# Designing a minibinder against a leafhopper lysozyme-like protein

The site on invertebrate-type lysozyme 6-like isoform X1, from Macrosteles quadrilineatus, posed a problem of mixed chemistry. Acidic side chains lay among hydrophobic and aromatic ones, so a partner had to cover nonpolar surface without leaving buried charges unpaired. The starting point was a 64-residue helical minibinder.

Target sequence, possibly one domain of the protein: MKRILVLVCLIYFSKAVYTKEHSQLVSEECLDCLCQLLTKCDLYRGCQNGDCGPFGVTMPFWEDAVGIQDQDGAKRNDPKLISEYEKCATDLICTTKAIQNYMELYKRDCNKDGVIDCLDFAAIHTQGPTGCLNQPFPEKKKNFMENCLEENMSGIYSVKMRELAELETVQQLQGDMSQCQYP

Starting binder: MSAAARAEQREMLRIIRELVDRYVNKGGRGNPELRMLIGRLRLRFVLRFGAESPEFQRLFAAMQ

Predicted complex (target, then binder):
């Protein structure tokens, strides 16, 4: 009984989508660059201008990501569903799972370069899965994503040290450009 | 979780606490790059370690 229960839990856990295989379609590096592109990774923006959270998730996006059928948009007037959407889109664990699910659903080669990668995920998010096939990805956004992906974002220590060193160097070379003042 | 992973988790948490302290207590609220760095580090932490403890969540509540 305990061994059967453990096997059933493992099966359900894999459907709950935190297996490394399912959670890795959109890489850690890609998610880092996406949140920067979309909202400058602002964890405190809440909901504004029709989207929520650090990835700028809309309610239609979230509905697709969680598998809600809403052909006429009538469910977007349900206060309980709106609350669930807003809570998920502003929570890091829930919203990154929603990104993974959405991209698994809609992954495609938007720029027709023969691969499906982070540039395609950025285009799918910003233009939609149909729009990314019909409109070129804006050059400024493409350049940002390429530069961000090229940077070595592995290891939290390396990121911290690079950002701190650049900040001090900029402050020293350009005078007091820092917004931080010692009390 | 391996000993190496636990050590990485502790080090990431130490760095995040330091940067949040600069943001909240040392005038860092006027620095949009610091705000973005903290957001990126929190995202990386969640992706690597899968959950946020109540203590960890309270740390970021001070940034509001």
């Amino acid at each position: 009984m305990k061994r059967i229960l453990v096997l059933v839990c493992l099966i359900y856990f894999s459907k709950a989508v935190y297996t490394k295989e399912h959670s890795q379609l959109v890489s850690e590096e890609c998610l880092d660059c996406l949140c920067q592109l979309l909202t400058k990774c602002d964890l405190y923006r809440g909901c504004q201008n029709g989207d929520c959270g650090p990835f700028g998730v809309t309610m239609p996006f979230w509905e697709d990501a969680v598998g809600i059928q809403d052909q006429d948009g009538a469910k977007r007037n349900d206060p309980k569903l709106i609350s669930e959407y807003e809570k998920c889109a502003t929570d890091l664990i829930c919203t990154t799972k929603a990104i993974q699910n959405y991209m698994e659903l809609y992954k495609r080669d938007c720029n027709k370069d023969g691969v499906i990668d982070c540039l395609d995920f950025a285009a799918i998010h910003t233009q939609g899965p149909t729009g990314c096939l019909n409109q070129p990805f804006p050059e400024k956004k493409k350049n940002f994503m390429e530069n961000c992906l090229e940077e070595n974002m592995s290891g939290i220590y390396s990121v911290k040290m690079r950002e701190l060193a650049e900040l001090e160097t900029v402050q020293q070379l350009q005078g007091d450009m820092s917004q931080c003042q010692y009390p | 979780m391996s000993a190496a992973a636990r050590a990485e988790q502790r080090e990431m948490l130490r760095i995040i606490r330091e940067l949040v302290d600069r943001y909240v207590n040392k005038g860092g609220r006027g620095n949009p790059e610091l705000r973005m760095l903290i957001g990126r580090l929190r995202l990386r932490f969640v992706l690597r370690f899968g959950a946020e403890s109540p203590e960890f969540q309270r740390l970021f509540a001070a940034m509001q």

All structures and outcomes here came from a structural model and, though plausible, remain untested predictions. Each trial mutated the incumbent, the best design so far, and was compared with it.

## Trial 1: positions 28 and 47

Gly28 to Ala with Leu47 to Phe ranked level with the starting design, which remained the incumbent. Loop position 28 made no lasting target contact either way. On helix 2, Phe47 kept leucine's contacts with target Glu28 and Leu31 but exchanged Thr96 for Ser27. The binder shifted and gained helix 1 contacts, to no net benefit.

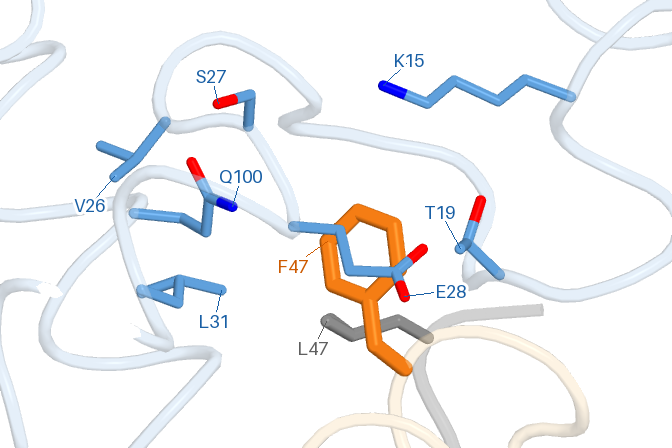
Leu47 to Phe near target Ser27, Glu28 and Leu31, with the old side chain gray, the new one orange and target residues blue. In every panel, a dashed line is a polar contact in that particular model; a bond that most other predictions lack is treated as absent in the text.

## Trial 2: position 37

Leu37 to Asn gave a predicted gain and became the incumbent. The helix 2 leucine had lacked a stable partner, whereas asparagine lay against target Met161 and Leu164. The binder also repositioned, bringing Ile15, Glu18 and Leu19 of helix 1 onto target Arg162, Ala165 and Leu164. That broader interface may have mattered more than the amide itself.

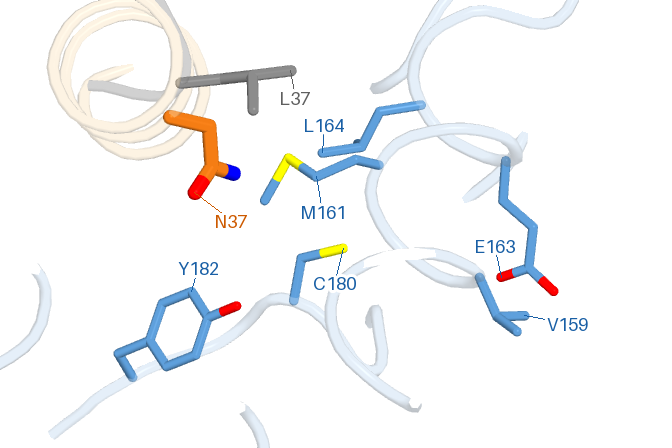
Leu37 to Asn beside target Met161 and Leu164.

## Trial 3: position 47

Leu47 to Ile left computed binding essentially unchanged and was not kept. Isoleucine still touched target Glu28 and Leu31 but lost Thr96, suggesting that this patch accepted differently shaped hydrophobic side chains.

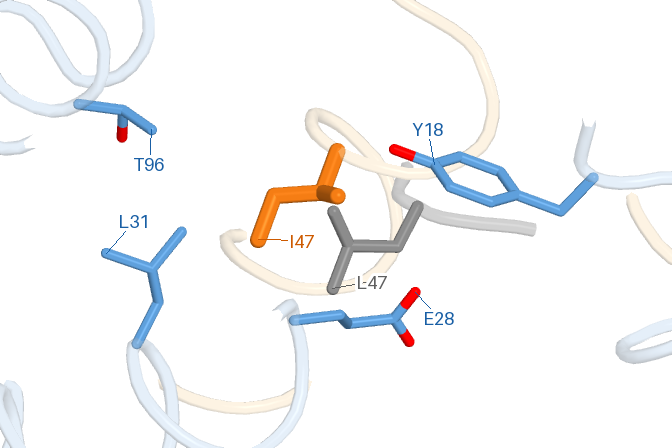
Leu47 to Ile among target Glu28, Leu31 and Thr96.

## Trial 4: position 37

Asn37 to His ranked about the same, so asparagine stayed. The imidazole rested on target Met161 and Leu164 just as the amide had. A new salt bridge from binder Arg40 to target Glu151 brought no evident advantage.

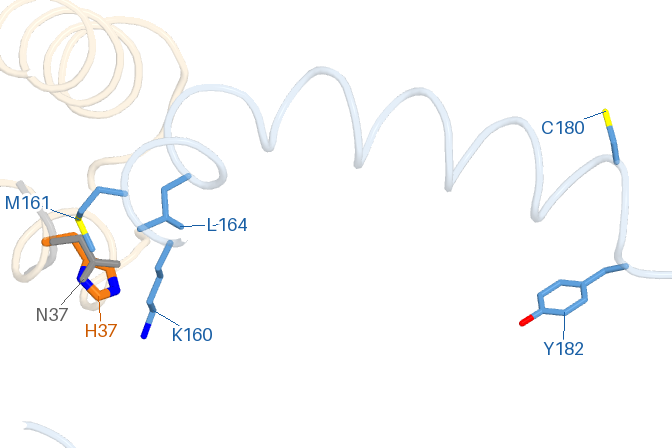
Asn37 to His next to target Met161 and Leu164.

## Trial 5: position 22

Arg22 to Gln, on helix 1, was comparable by the score and was set aside. Arginine had hydrogen-bonded to the backbone of target Leu164 and Ala165, while the shorter, neutral glutamine leaned on Glu168. A new hydrogen bond from binder Glu18 to target Thr169 may have compensated.

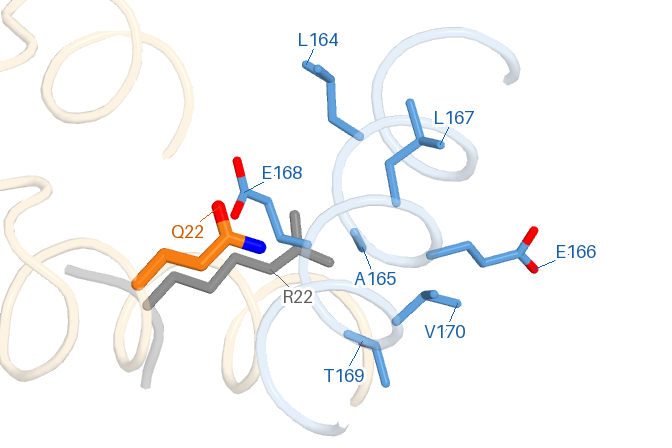
Arg22 to Gln near target Leu164, Ala165 and Glu168.

## Trial 6: positions 39 and 48

Gly39 to Phe with Arg48 to His, both on helix 2, produced a large predicted loss and was discarded. Glycine had only grazed target Cys41 and Leu43; phenylalanine pressed against the stretch from Cys41 to Tyr44, and binder Arg35 and Met63 lost their hold on Tyr44. His48 reduced a salt bridge with target Glu28 to a hydrogen bond. Crowding, the lost charge pair or both could have been responsible.

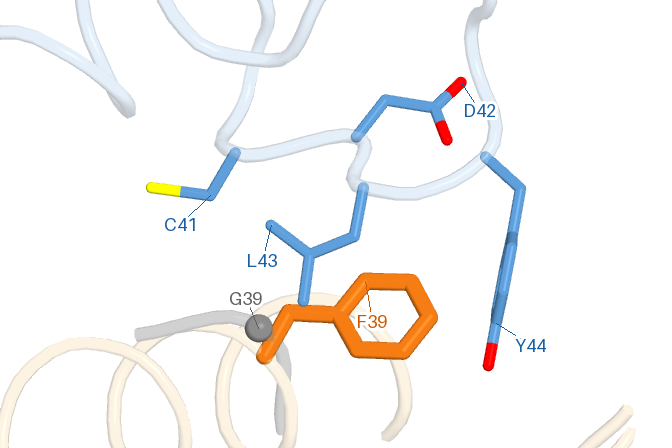
Gly39 to Phe against target Cys41, Asp42, Leu43 and Tyr44.

## Trial 7: positions 12 and 39

With Met12 to Leu and Gly39 to Asn, computed binding went up, and both mutations were carried forward. Position 12, on helix 1, had no persistent target contact before or after. Asn39 turned glycine's glancing approach into packing against target Cys41 and Leu43 and a hydrogen bond to the Cys41 backbone, although binder Arg35 lost its salt bridge to target Asp42. A compact amide plausibly suited this loop's available backbone, but neither mutation was tested alone.

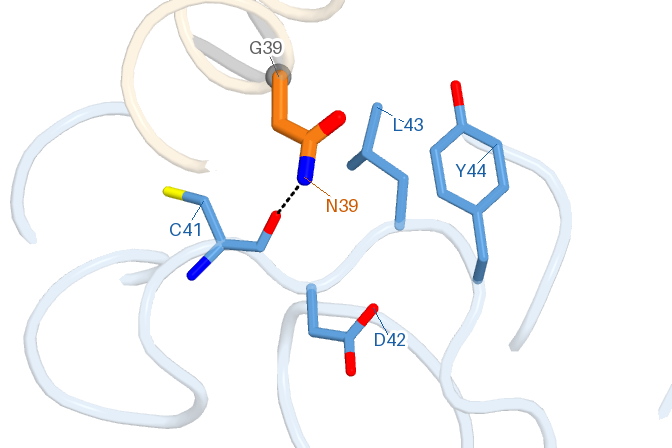
Gly39 to Asn alongside target Cys41, Asp42 and Leu43.

## Trial 8: position 64

Gln64 to Ala made no appreciable difference to the ranking and was not retained. Either residue at the binder's C-terminus touched target Tyr44, so the longer polar side chain seemed dispensable.

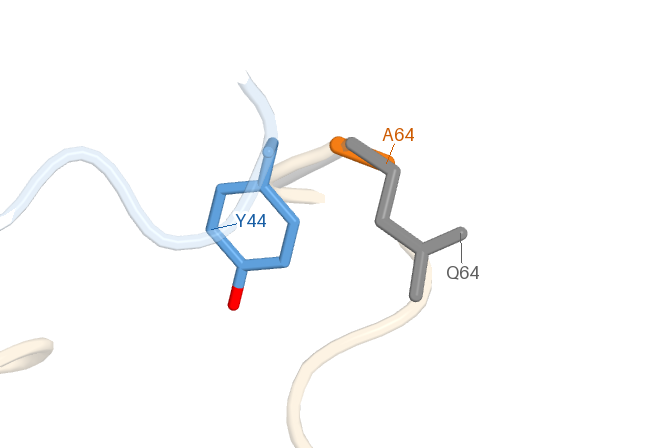
Gln64 to Ala beside target Tyr44.

## Trial 9: position 37

Asn37 to Leu, restoring the original residue, tied with the incumbent and was not adopted. The binder shifted, and contact at this position moved from target Met161 to Leu164. The advantage seen in trial 2 thus appeared to depend on the rest of the design.

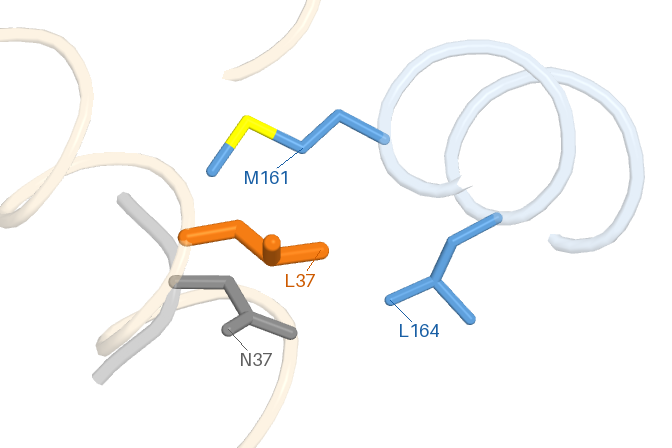
Asn37 to Leu near target Met161 and Leu164.

## Trial 10: position 37

Computed binding held steady with Asn37 to Ser, and asparagine remained. Serine preserved the contact with target Met161 and added a hydrogen bond involving backbone to target Tyr157. Side-chain size apparently mattered little here.

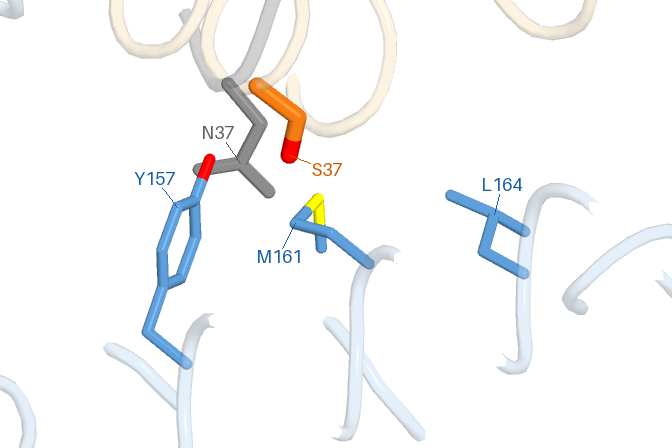
Asn37 to Ser with target Tyr157, Met161 and Leu164.

## Trial 11: position 31

Asn31 to Asp ranked alongside the incumbent without replacing it. Neither loop residue engaged the target consistently. Elsewhere, binder Asn37 took over from Leu41 in touching target Tyr157, and binder Arg40 hydrogen-bonded to target Gln36, with no net effect.

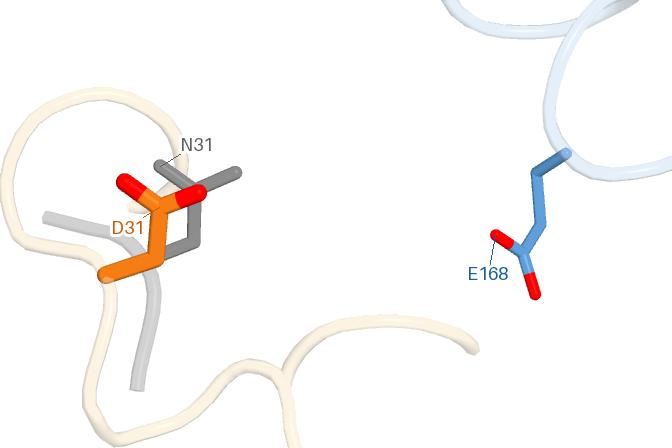
Asn31 to Asp, shown with target Glu168.

## Trial 12: position 40

Arg40 to Tyr was far inferior by the score and was dropped. The helix 2 arginine had formed a salt bridge with target Asp32 while lying against Gln36, Cys41 and Tyr157. The mutant could not be placed reliably on the target, so its contacts were unknown. A rigid, neutral ring probably could not replace a flexible chain ending in a positive charge.

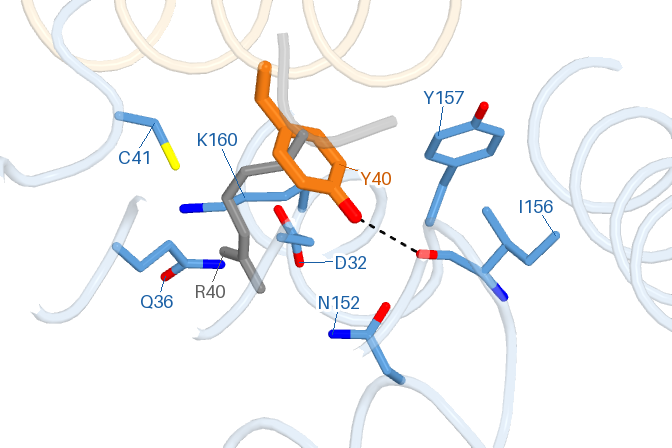
Arg40 to Tyr amid target Asp32, Gln36, Cys41 and Tyr157.

## Trial 13: position 42

Arg42 to Met, on helix 2, ranked better and became the incumbent. Arginine had lain against target Leu43 and Leu92 and hydrogen-bonded to Tyr44, whereas methionine merely brushed Leu43 and Tyr44, so local contacts did not explain the gain. Removing a charge from beside the leucines may have helped. So might new hydrogen bonds from binder Asn37 and Arg44 to target Tyr157 and Ser158, although some packing elsewhere was lost.

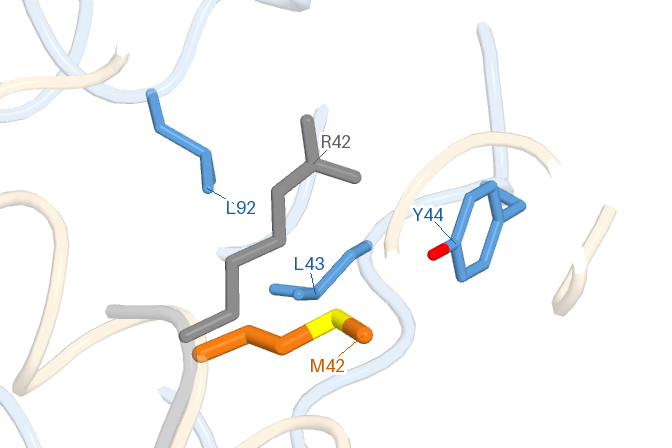
Arg42 to Met near target Leu43, Tyr44 and Leu92.

## Trial 14: position 36

Met36 to His, on helix 2, yielded neither a predicted gain nor a loss and was left behind. Histidine kept methionine's contact with target Lys40, hydrogen-bonded to its backbone and reached Gln36. Binder Arg40 gained a hydrogen bond to target Asn152, but binder Lys26 lost its salt bridge with target Glu168, perhaps offsetting the additions.

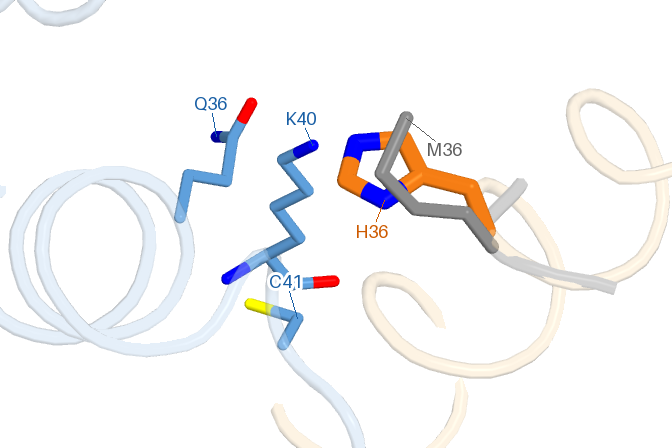
Met36 to His beside target Gln36 and Lys40.

## Trial 15: positions 15 and 48

Computed binding went down with Ile15 to Lys and Arg48 to Tyr, and the incumbent stood. Isoleucine had nestled against target Met161, Arg162 and Ala165; lysine, potentially repelled by that arginine, lay on Tyr157 instead. Tyr48 touched target Met161 and hydrogen-bonded to Glu28 but could not keep the salt bridge. The binder moved, and its Glu11, Glu18 and Leu19 lost contacts with target Arg162, Ala165 and Leu164. Either mutation could have contributed.

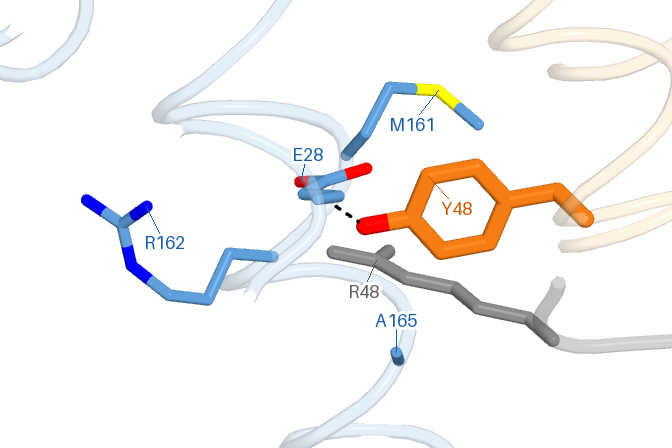
Arg48 to Tyr with target Glu28 and Met161.

## Trial 16: position 19

Leu19 to Val, on helix 1, was on a par by the score and was not taken forward. The shorter side chain still reached target Ala165 but not Leu164, and binder Asn37 let go of target Tyr157. Those contacts seemed individually expendable.

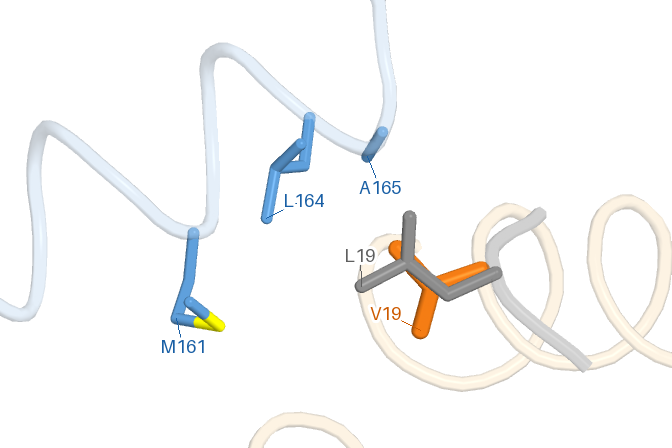
Leu19 to Val facing target Leu164 and Ala165.

## Trial 17: positions 18 and 46

Glu18 to Arg with Val46 to Ala left the ranking much as it was, and neither was kept. Arg18 retained the contact with target Ala165, adding a salt bridge to Glu166 and a hydrogen bond to Thr169. On helix 2, Ala46 kept target Leu92 but lost Ile93. The effects may have cancelled, or both may have been small.

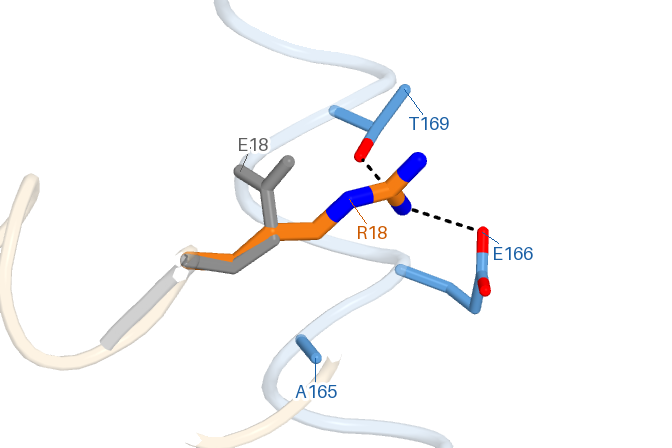
Glu18 to Arg near target Ala165, Glu166 and Thr169.

## The final design

The overall best, from trial 13, combined Met12 to Leu, Leu37 to Asn, Gly39 to Asn and Arg42 to Met. It ranked far better than the starting design, and its interface was predicted with confidence.

Final binder: MSAAARAEQRELLRIIRELVDRYVNKGGRGNPELRMNINRLMLRFVLRFGAESPEFQRLFAAMQ

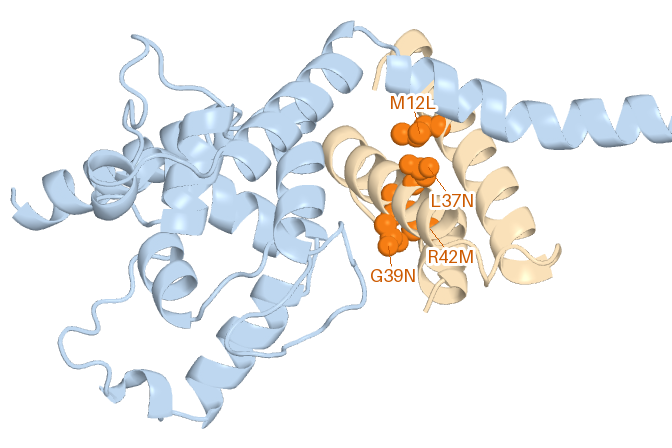
The final complex, with the target pale blue, the binder pale orange and side chains that differ from the start as orange spheres.

## What the target wanted

The predictions favored positive charge on helix 2 facing the target's acids, most clearly binder Arg40 against Asp32. Arg48 against target Glu28 also looked worth keeping, although both losses there involved a second mutation. Hydrophobic binder residues 43, 46 and 47 covered target Cys35, Phe55, Leu92, Ile93 and Leu31, while binder Phe60 and Met63 rested on target Tyr44.

The favored designs also had a compact polar residue at binder position 39, bonding to the target Cys41 backbone, and methionine rather than arginine at 42. Helix 1 set nonpolar Ile15 and Leu19 against the target surface from Met161 to Ala165, flanked by salt bridges from binder Glu11, Arg14 and Lys26 to target Arg162, Glu166 and Glu168. Binder position 37 accepted varied side chains.

The clearest thing to avoid was tyrosine in place of binder Arg40. More tentatively, the predictions disfavored a bulky ring at 39, lysine at 15 and loss of the charge at 48. Extra hydrogen bonds or salt bridges often left computed binding where it was.